# Side-chain changes in a minibinder for a Micrococcaceae helix-turn-helix protein

The target is a helix-turn-helix domain-containing protein from Micrococcaceae, possibly a single domain of it: MLGVNALRTSILRYLALHPEGATSGAIGRDLDVDYRTVWRYLKEIETQGGVTSEQAEGKGQSDRWRVYKLNVDAREEAIQTYLKFLRGS

The starting binder has 94 residues: SDEEDIATAKGFLKKLKFLLKKMQEAKTLAEKKFWAKQFTRAEYPYFDFADELAAHGKYEANPELQKIGKKIEAVQDESDKLHEKIEAEDEAAN

Folding the sequences together gives this model.
Amino acid sequence: MLGVNALRTSILRYLALHPEGATSGAIGRDLDVDYRTVWRYLKEIETQGGVTSEQAEGKGQSDRWRVYKLNVDAREEAIQTYLKFLRGS
Amino acid sequence: SDEEDIATAKGFLKKLKFLLKKMQEAKTLAEKKFWAKQFTRAEYPYFDFADELAAHGKYEANPELQKIGKKIEAVQDESDKLHEKIEAEDEAAN
């Protein structure tokens, strides 16, 4: 079971690798975690300014269909952190 | 076809209703967690199906699919409440 910081990091890494965005359901399935837990982290991260979201067209009003993306600054930070990892820093 | 899509949607609704009932009837924390997990696992194929319908404009073209989708959403909303209660129970026990 992932800890709080580890899951949050995994969600952000997932979104960095999916610039088109993803729903909590897609993330939950791919990370093998309950999407409701992912959903709570995504709402918290959005409040903090780390991601943005839009309602998906044609699927109704449920928050289950919201598509989340890293904001520009958060994506750049994730990329720089990954590059530092590759260099062994 | 629209008829195949409607039958598939009804199938998801039936399965999710069954799983919701199992969650409601579960007595032990272990049983509750098991059925909650089965419900979530059953939702993932439905999300894929719903994505495909939306991508092809099927909801706008077919009010019956919209109706079934709203019924599925109601089942999911009830399941959310039980998932929350089960999570709270699990945390209190650990």
């Amino acid at each position: 079971m992932l800890g709080v910081n580890a899951l949050r990091t995994s969600i952000l890494r997932y979104l960095a690798l999916h610039p088109e965005g993803a729903t909590s359901g897609a993330i939950g399935r791919d990370l093998d975690v309950d999407y409701r837990t992912v959903w709570r982290y995504l709402k918290e991260i959005e409040t903090q300014g780390g991601v943005t979201s839009e309602q998906a067209e044609g699927k109704g009003q449920s928050d289950r269909w919201r598509v989340y993306k890293l904001n520009v600054d958060a994506r750049e930070e994730a990329i720089q952190t990954y590059l530092k990892f590759l260099r062994g820093s | 076809s629209d008829e195949e899509d409607i039958a598939t949607a009804k199938g998801f609704l039936k399965k999710l209703k069954f799983l919701l009932k199992k969650m409601q009837e579960a007595k032990t924390l272990a049983e509750k967690k098991f059925w909650a997990k089965q419900f979530t696992r059953a939702e993932y194929p439905y999300f894929d199906f719903a994505d495909e319908l939306a991508a092809h404009g099927k909801y706008e073209a077919n009010p019956e699919l919209q109706k079934i989708g709203k019924k599925i959403e109601a089942v999911q909303d009830e399941s959310d409440k039980l998932h929350e209660k089960i999570e709270a129970e699990d945390e209190a026990a650990n």

The target site is rich in positive charge, from R29, R36, R40, K59 and R64. Alongside these lie the aromatic rings of Y35 and W65, the bare helical backbone at G25, and a loop running from E57 through S62. The binder faces this surface with its second and third helices.

Every structure and binding effect described here is a computational prediction, not a measurement. Each trial starts from the best design so far, called the reference, and is compared with it. Changes are always made in the binder.

Trial 1. P45→K, in helix 2, is predicted to strengthen binding. Neither side chain makes a lasting contact with the target, although binder T40 gains a hydrogen bond to target D34. Proline lacks the backbone hydrogen that a helix uses for bonding, so replacing it may steady helix 2. K45 enters the reference.

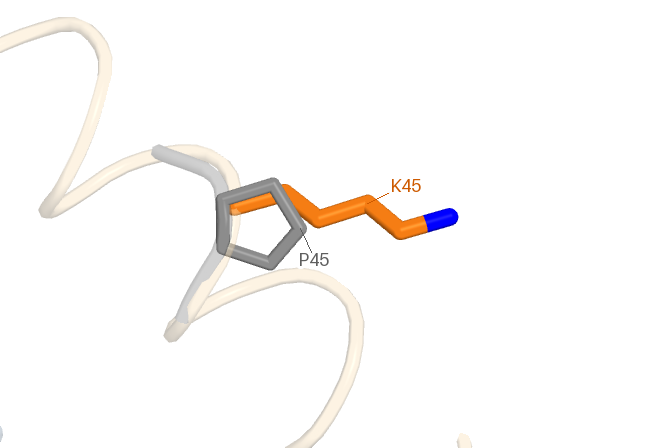
P45→K, with no target residue near enough to draw; close-ups show the old side chain in gray, the new in orange and target residues in blue. Only one of the repeated predictions is pictured each time, with dashes for its possible hydrogen bonds; the text follows the consensus of the predictions, so the two can differ.

Trial 2. For E43→K in helix 2 together with Q76→N in helix 3, the computed outcome is a large loss. In the reference, E43 lies against target Y35, hydrogen-bonds to it and forms a salt bridge with target R36, while Q76 meets target R64 through packing and a backbone hydrogen bond. The variant cannot be placed reliably on the target. Repulsion between K43 and target R36 is plausible, but the two changes are not separated here. Both are dropped.

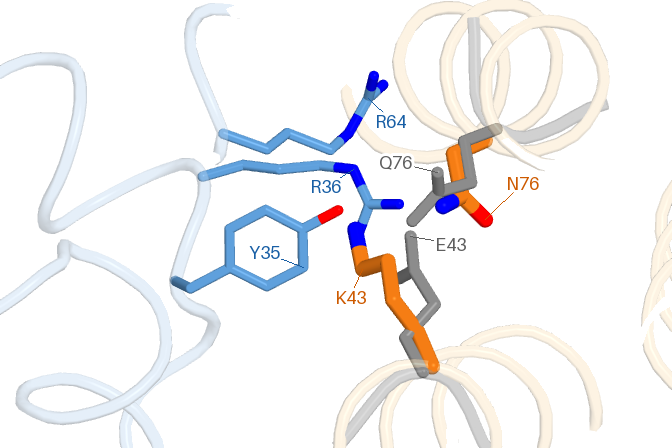
E43→K and Q76→N, laid onto the reference pose, with target Y35, R36 and R64.

Trial 3. The predicted effect of N94→Q is about neutral. This is the binder's last residue, and neither amide engages the target, so the extra methylene has little to act on. N94 stays.

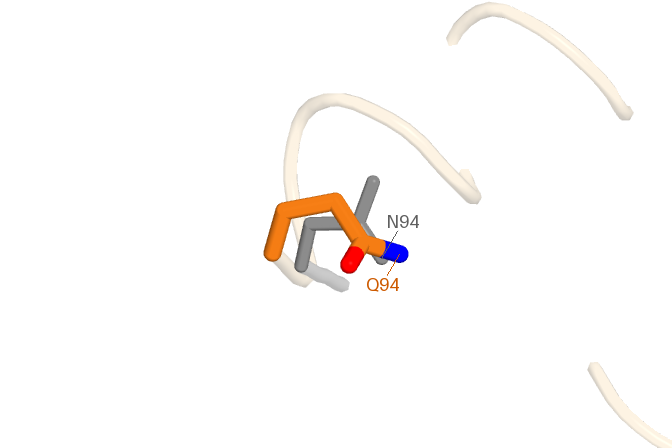
N94→Q, with no target residue near enough to draw.

Trial 4. The binder bearing R41→K is expected to hold the target about as tightly as the reference does. Although position 41 belongs to helix 2, it has no stable target partner before or after, and its positive charge is conserved. R41 stays.

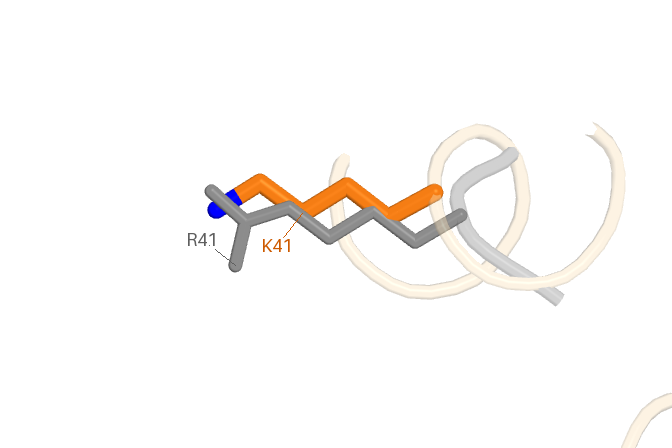
R41→K, with no target residue in drawing range.

Trial 5. With G11→A, in helix 1, modelled binding is essentially unchanged. Alanine generally suits a helix better than glycine, but neither residue contacts the target steadily, and any benefit to the fold does not show in the outcome. G11 stays.

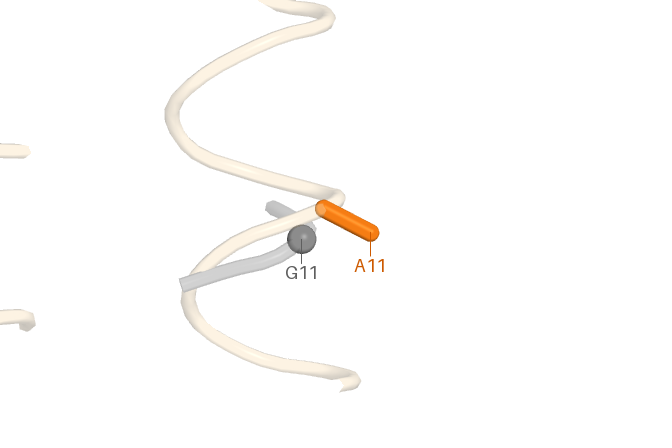
G11→A, with no target residue close enough to show.

Trial 6. F47→V, in helix 2, is predicted to weaken binding greatly. The phenylalanine ring nestles among target G25, Y35, R64 and W65, whereas valine only grazes target R29. Losing that packing probably accounts for part of the cost, and valine's branching next to the backbone is also unfavorable in helices. F47 stays.

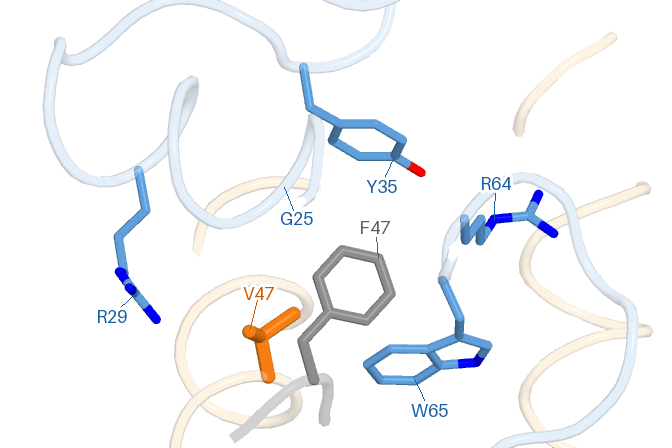
F47→V with target G25, R29, Y35, R64 and W65.

Trial 7. For F47→W, the computed outcome against the reference is a loss. Tryptophan reaches the same target residues as phenylalanine. Elsewhere, binder T40 gains contact with target D34, but binder A54 and E73 part from target K59 and S62, respectively. The larger ring may fit only by nudging the binder away from the target loop. It is not kept.

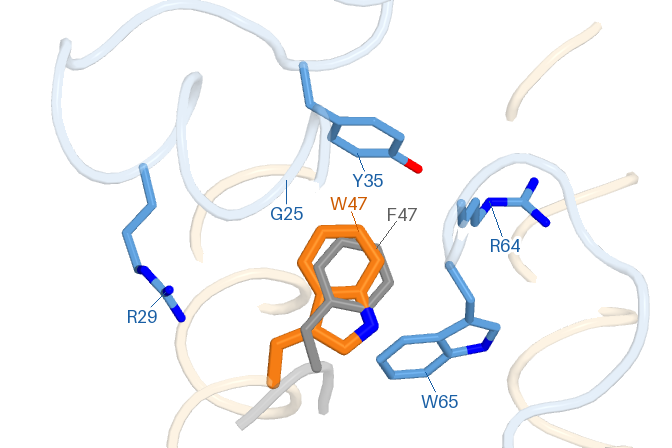
F47→W with target G25, R29, Y35, R64 and W65.

Trial 8. The modelled effect of E60→D, in the loop between helices 2 and 3, is roughly neutral. Glutamate rests against target G58, while the shorter aspartate keeps the charge and scarcely reaches it. That contact seems to contribute little, and the reference is unchanged.

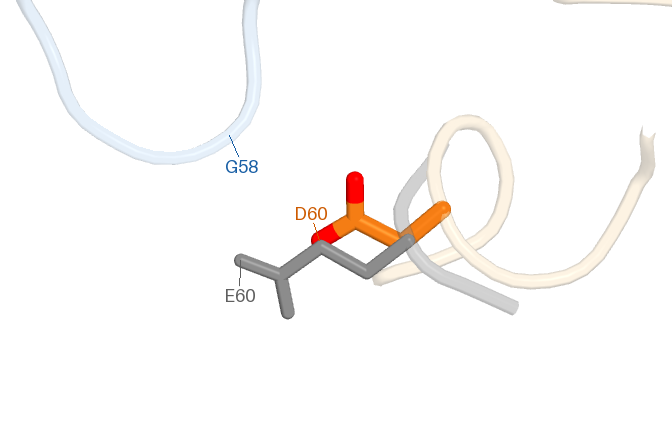
E60→D with target G58.

Trial 9. The binder bearing F39→M and Y44→K, both in helix 2, is predicted to engage the target far less tightly. F39 only brushes target R36, and methionine makes no lasting contact. Y44, however, lies against target G25, R29 and Y35 and hydrogen-bonds to the target backbone at V33 and Y35. Lysine trades all this for a salt bridge to target D32. Binder E43 also loses target Y35 and sits near the like charge of target D34, while binder T40 loses its hydrogen bond to target R36. Removing the tyrosine is the likelier cause, though it is not isolated. Both changes are dropped.

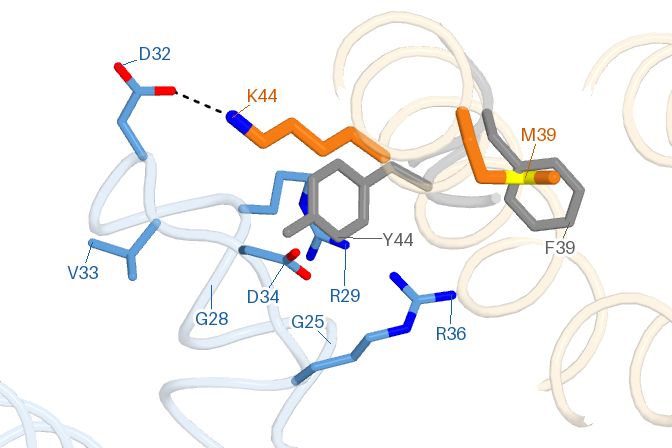
Y44→K and F39→M with target G25, G28, R29, D32, V33, D34 and R36.

Trial 10. With F47→S, predicted binding deteriorates. Of the ring's partners, serine retains only target W65, and a new backbone hydrogen bond between binder Y44 and target R29 does not make up the difference. Serine is smaller than valine yet costs less, so lost bulk cannot be the whole explanation at this position. F47 stays.

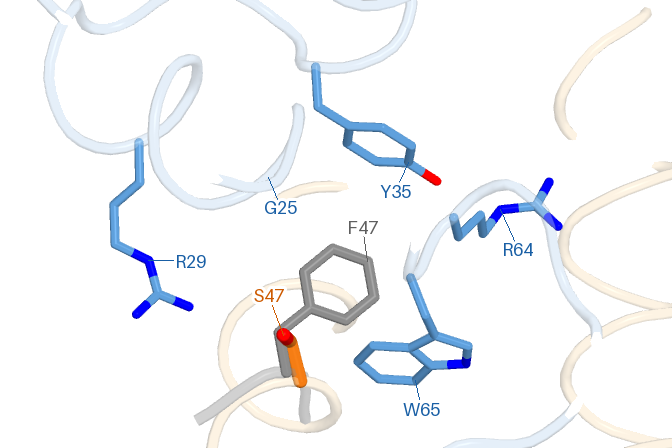
F47→S with target G25, R29, Y35, R64 and W65.

Trial 11. S79→Y, in helix 3, is predicted to weaken binding. Serine hydrogen-bonds to target R36, whereas tyrosine leans against it. Binder H83 gains a hydrogen bond to target D34, but binder T40 loses its bonds to target D34 and R36, and binder F47 loses target R64. The bulky ring probably disturbs the polar network around R36. S79 stays.

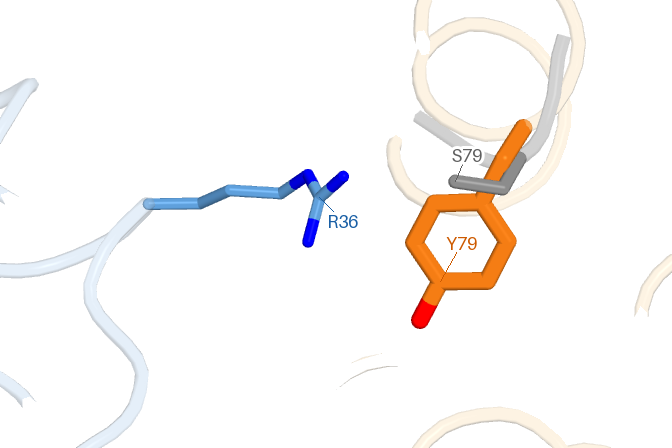
S79→Y with target R36.

Trial 12. For F47→L with E73→D in helix 3, the computed outcome is a loss. Leucine keeps target G25 and W65 and adds R29, but gives up Y35 and R64. D73 still touches target S62 and adds a hydrogen bond to target W65. New salt bridges form elsewhere, yet binder A50 and A54 lose their packing against target W65 and K59. The result fits a preference for phenylalanine at 47, although this pair does not isolate it. The reference stands.

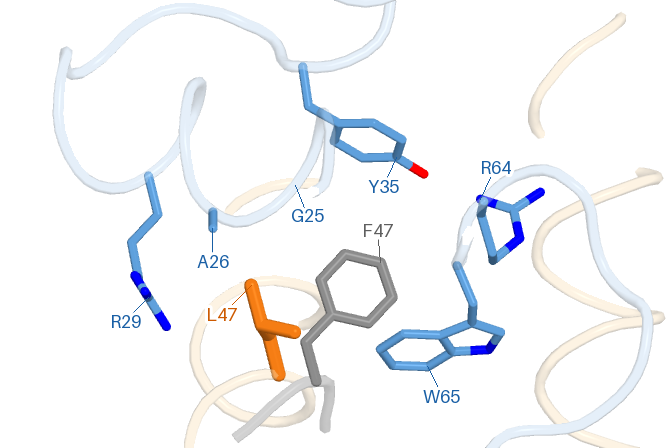
F47→L with target G25, A26, R29, Y35, R64 and W65.

Trial 13. The predicted effect of P63→A with E73→D, both in helix 3, is favorable. Position 63 has no steady target partner in either form, and D73 only skims target S62 and R64, where E73 rests against S62. Binder Y59 gains contact with target G60, while binder T40 loses its hydrogen bond to target D34. Removing proline may let the helix and adjoining loop settle differently, but neither change can take sole credit. Both enter the reference.

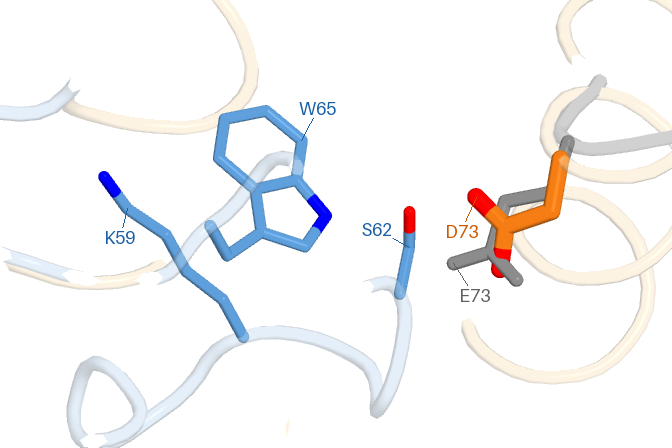
E73→D with target K59, S62 and W65.

Trial 14. The binder bearing A54→Y in helix 2 and Y59→T in the following loop is expected to bind less tightly than the reference. Tyrosine at 54 meets target G58 and K59, which alanine already reaches. Threonine at 59 gives up the ring's packing against target K59 and G60, making only a glancing contact with target G58. This suggests that a ring at 54 cannot stand in for one at 59. Neither change is kept.

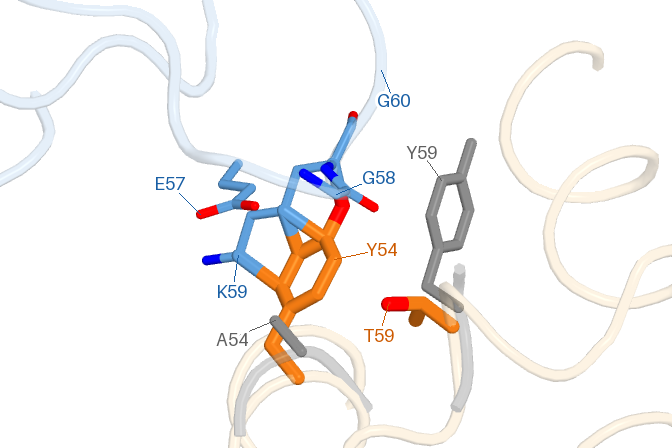
A54→Y and Y59→T with target E57, G58, K59 and G60.

Trial 15. With A50→Y in helix 2 and E87→R in helix 3, modelled binding stays about level. Y50 keeps alanine's contact with target W65, reaches target K59 and hydrogen-bonds to the backbone of target G60. R87 touches target R40, but puts a like charge where glutamate forms a salt bridge. A gain and a loss may cancel, or both may be small. The reference stands.

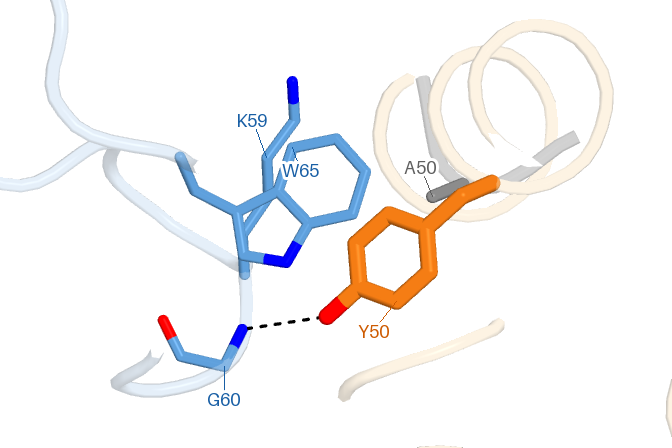
A50→Y with target K59, G60 and W65.

Trial 16. E43→L is predicted to weaken binding greatly, and no reliable bound arrangement emerges. Leucine can supply neither glutamate's hydrogen bond to target Y35 nor its salt bridge to target R36. Because this lone, uncharged replacement is so costly, losing the carboxylate could also explain trial 2 without any need for repulsion. E43 stays.

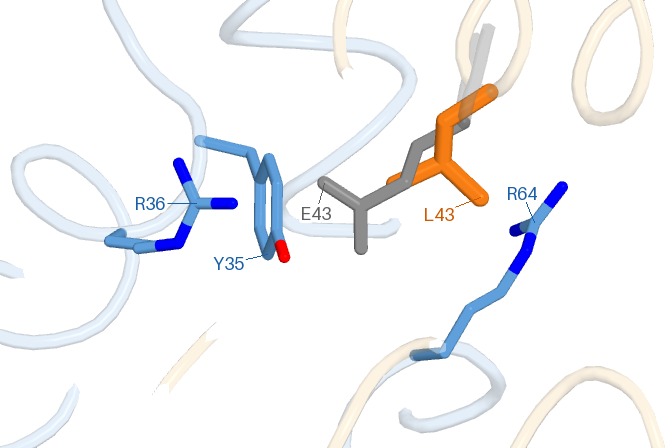
E43→L with target Y35, R36 and R64.

Trial 17. For D77→S, in helix 3, the computed outcome is a loss. Aspartate forms a salt bridge with target R64, which the neutral serine hardly reaches. Binder D73 picks up a bridge to that arginine and a hydrogen bond to target S62, while binder Y59 loses target G60. The substitute bridge apparently does not compensate, suggesting that the acid's placement matters. D77 stays.

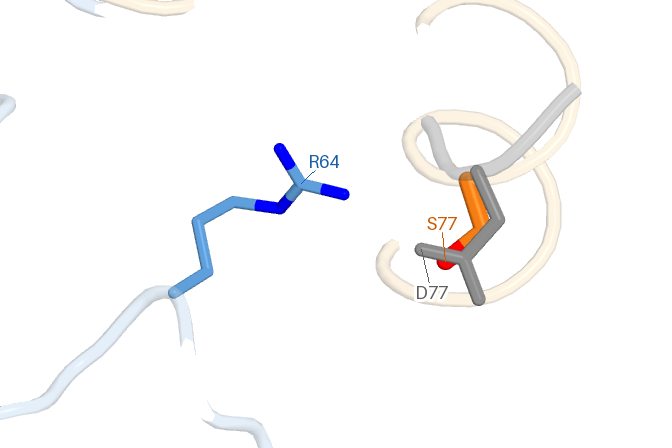
D77→S with target R64.

Trial 18. The predicted effect of E60→D on the current reference is favorable. As in trial 8, shortening the side chain leaves only a faint contact with target G58, so the contacts do not explain the gain. The different outcome may reflect the presence of A63 and D73, or variability in the prediction. D60 enters the reference.

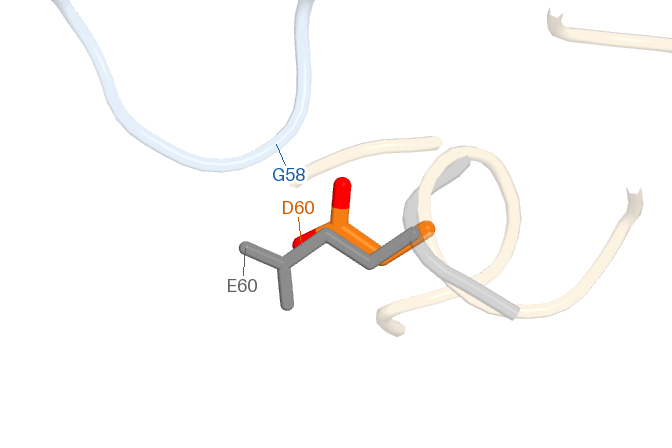
E60→D with target G58.

Trial 19. The binder bearing F18→K in helix 1 and A50→M in helix 2 is expected to bind about as tightly as the reference. Position 18 has no lasting target contact either way. Methionine keeps target W65 and adds target K59, but binder Y59 loses target G60. As in trial 15, a pair that enlarges residue 50 brings no net benefit, and it is not kept.

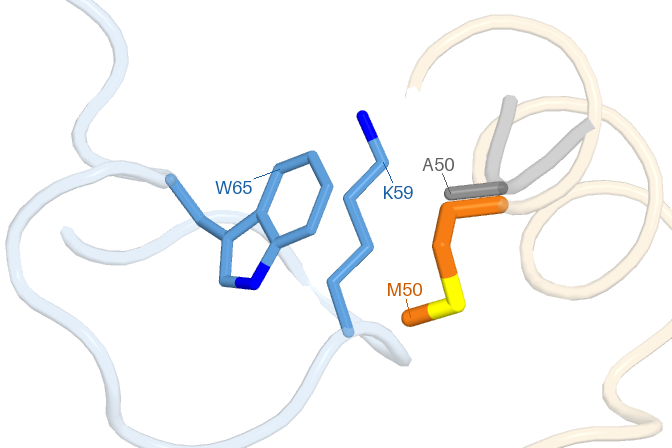
A50→M with target K59 and W65.

The best design overall comes from trial 18. It carries P45→K, E60→D, P63→A and E73→D, is predicted to bind far better than the starting binder, and has a confidently modelled interface.

Its sequence is: SDEEDIATAKGFLKKLKFLLKKMQEAKTLAEKKFWAKQFTRAEYKYFDFADELAAHGKYDANAELQKIGKKIDAVQDESDKLHEKIEAEDEAAN

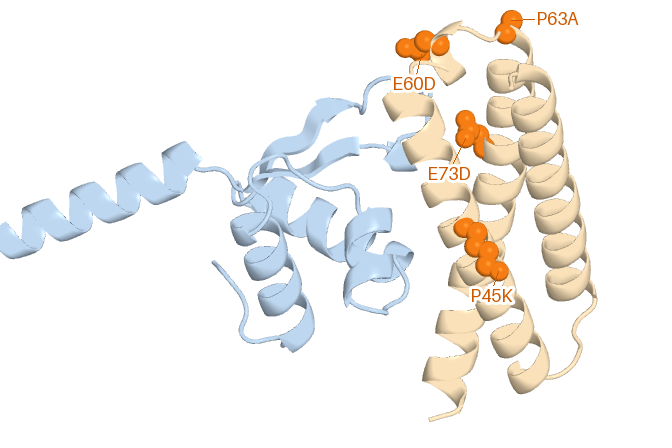
The whole final complex, with the target in pale blue, the binder in pale orange and the side chains that differ from the start as orange spheres.

## What this target wants from a binder

The predictions favor a helix 2 that presents an acid and well-fitted aromatic rings. Binder E43 pairs with target R36 and hydrogen-bonds to target Y35. Binder F47 fits among target G25, Y35, R64 and W65, where both smaller and larger replacements fare worse. Tyrosine at binder position 44 combines packing with hydrogen bonds to the target backbone, though its support comes from a paired change.

Around this center, the predictions favor acids facing the target's basic residues, most directly binder D77 opposite target R64. The final model also pairs binder D48 with target R29, D51 with target K59, D80 with target R36 and R64, and E87 with target R40, although none of these is tested alone. A small hydrogen-bonding side chain suits binder position 79, and a tyrosine at 59 appears useful against the target loop.

The predictions argue against removing the acids at 43 or 77, replacing the rings at 44 or 47, and crowding target R36. Extra contacts alone do not ensure a predicted gain. The improvements come from leaving the central side chains intact while replacing helical prolines and shortening acids at the edge of the interface.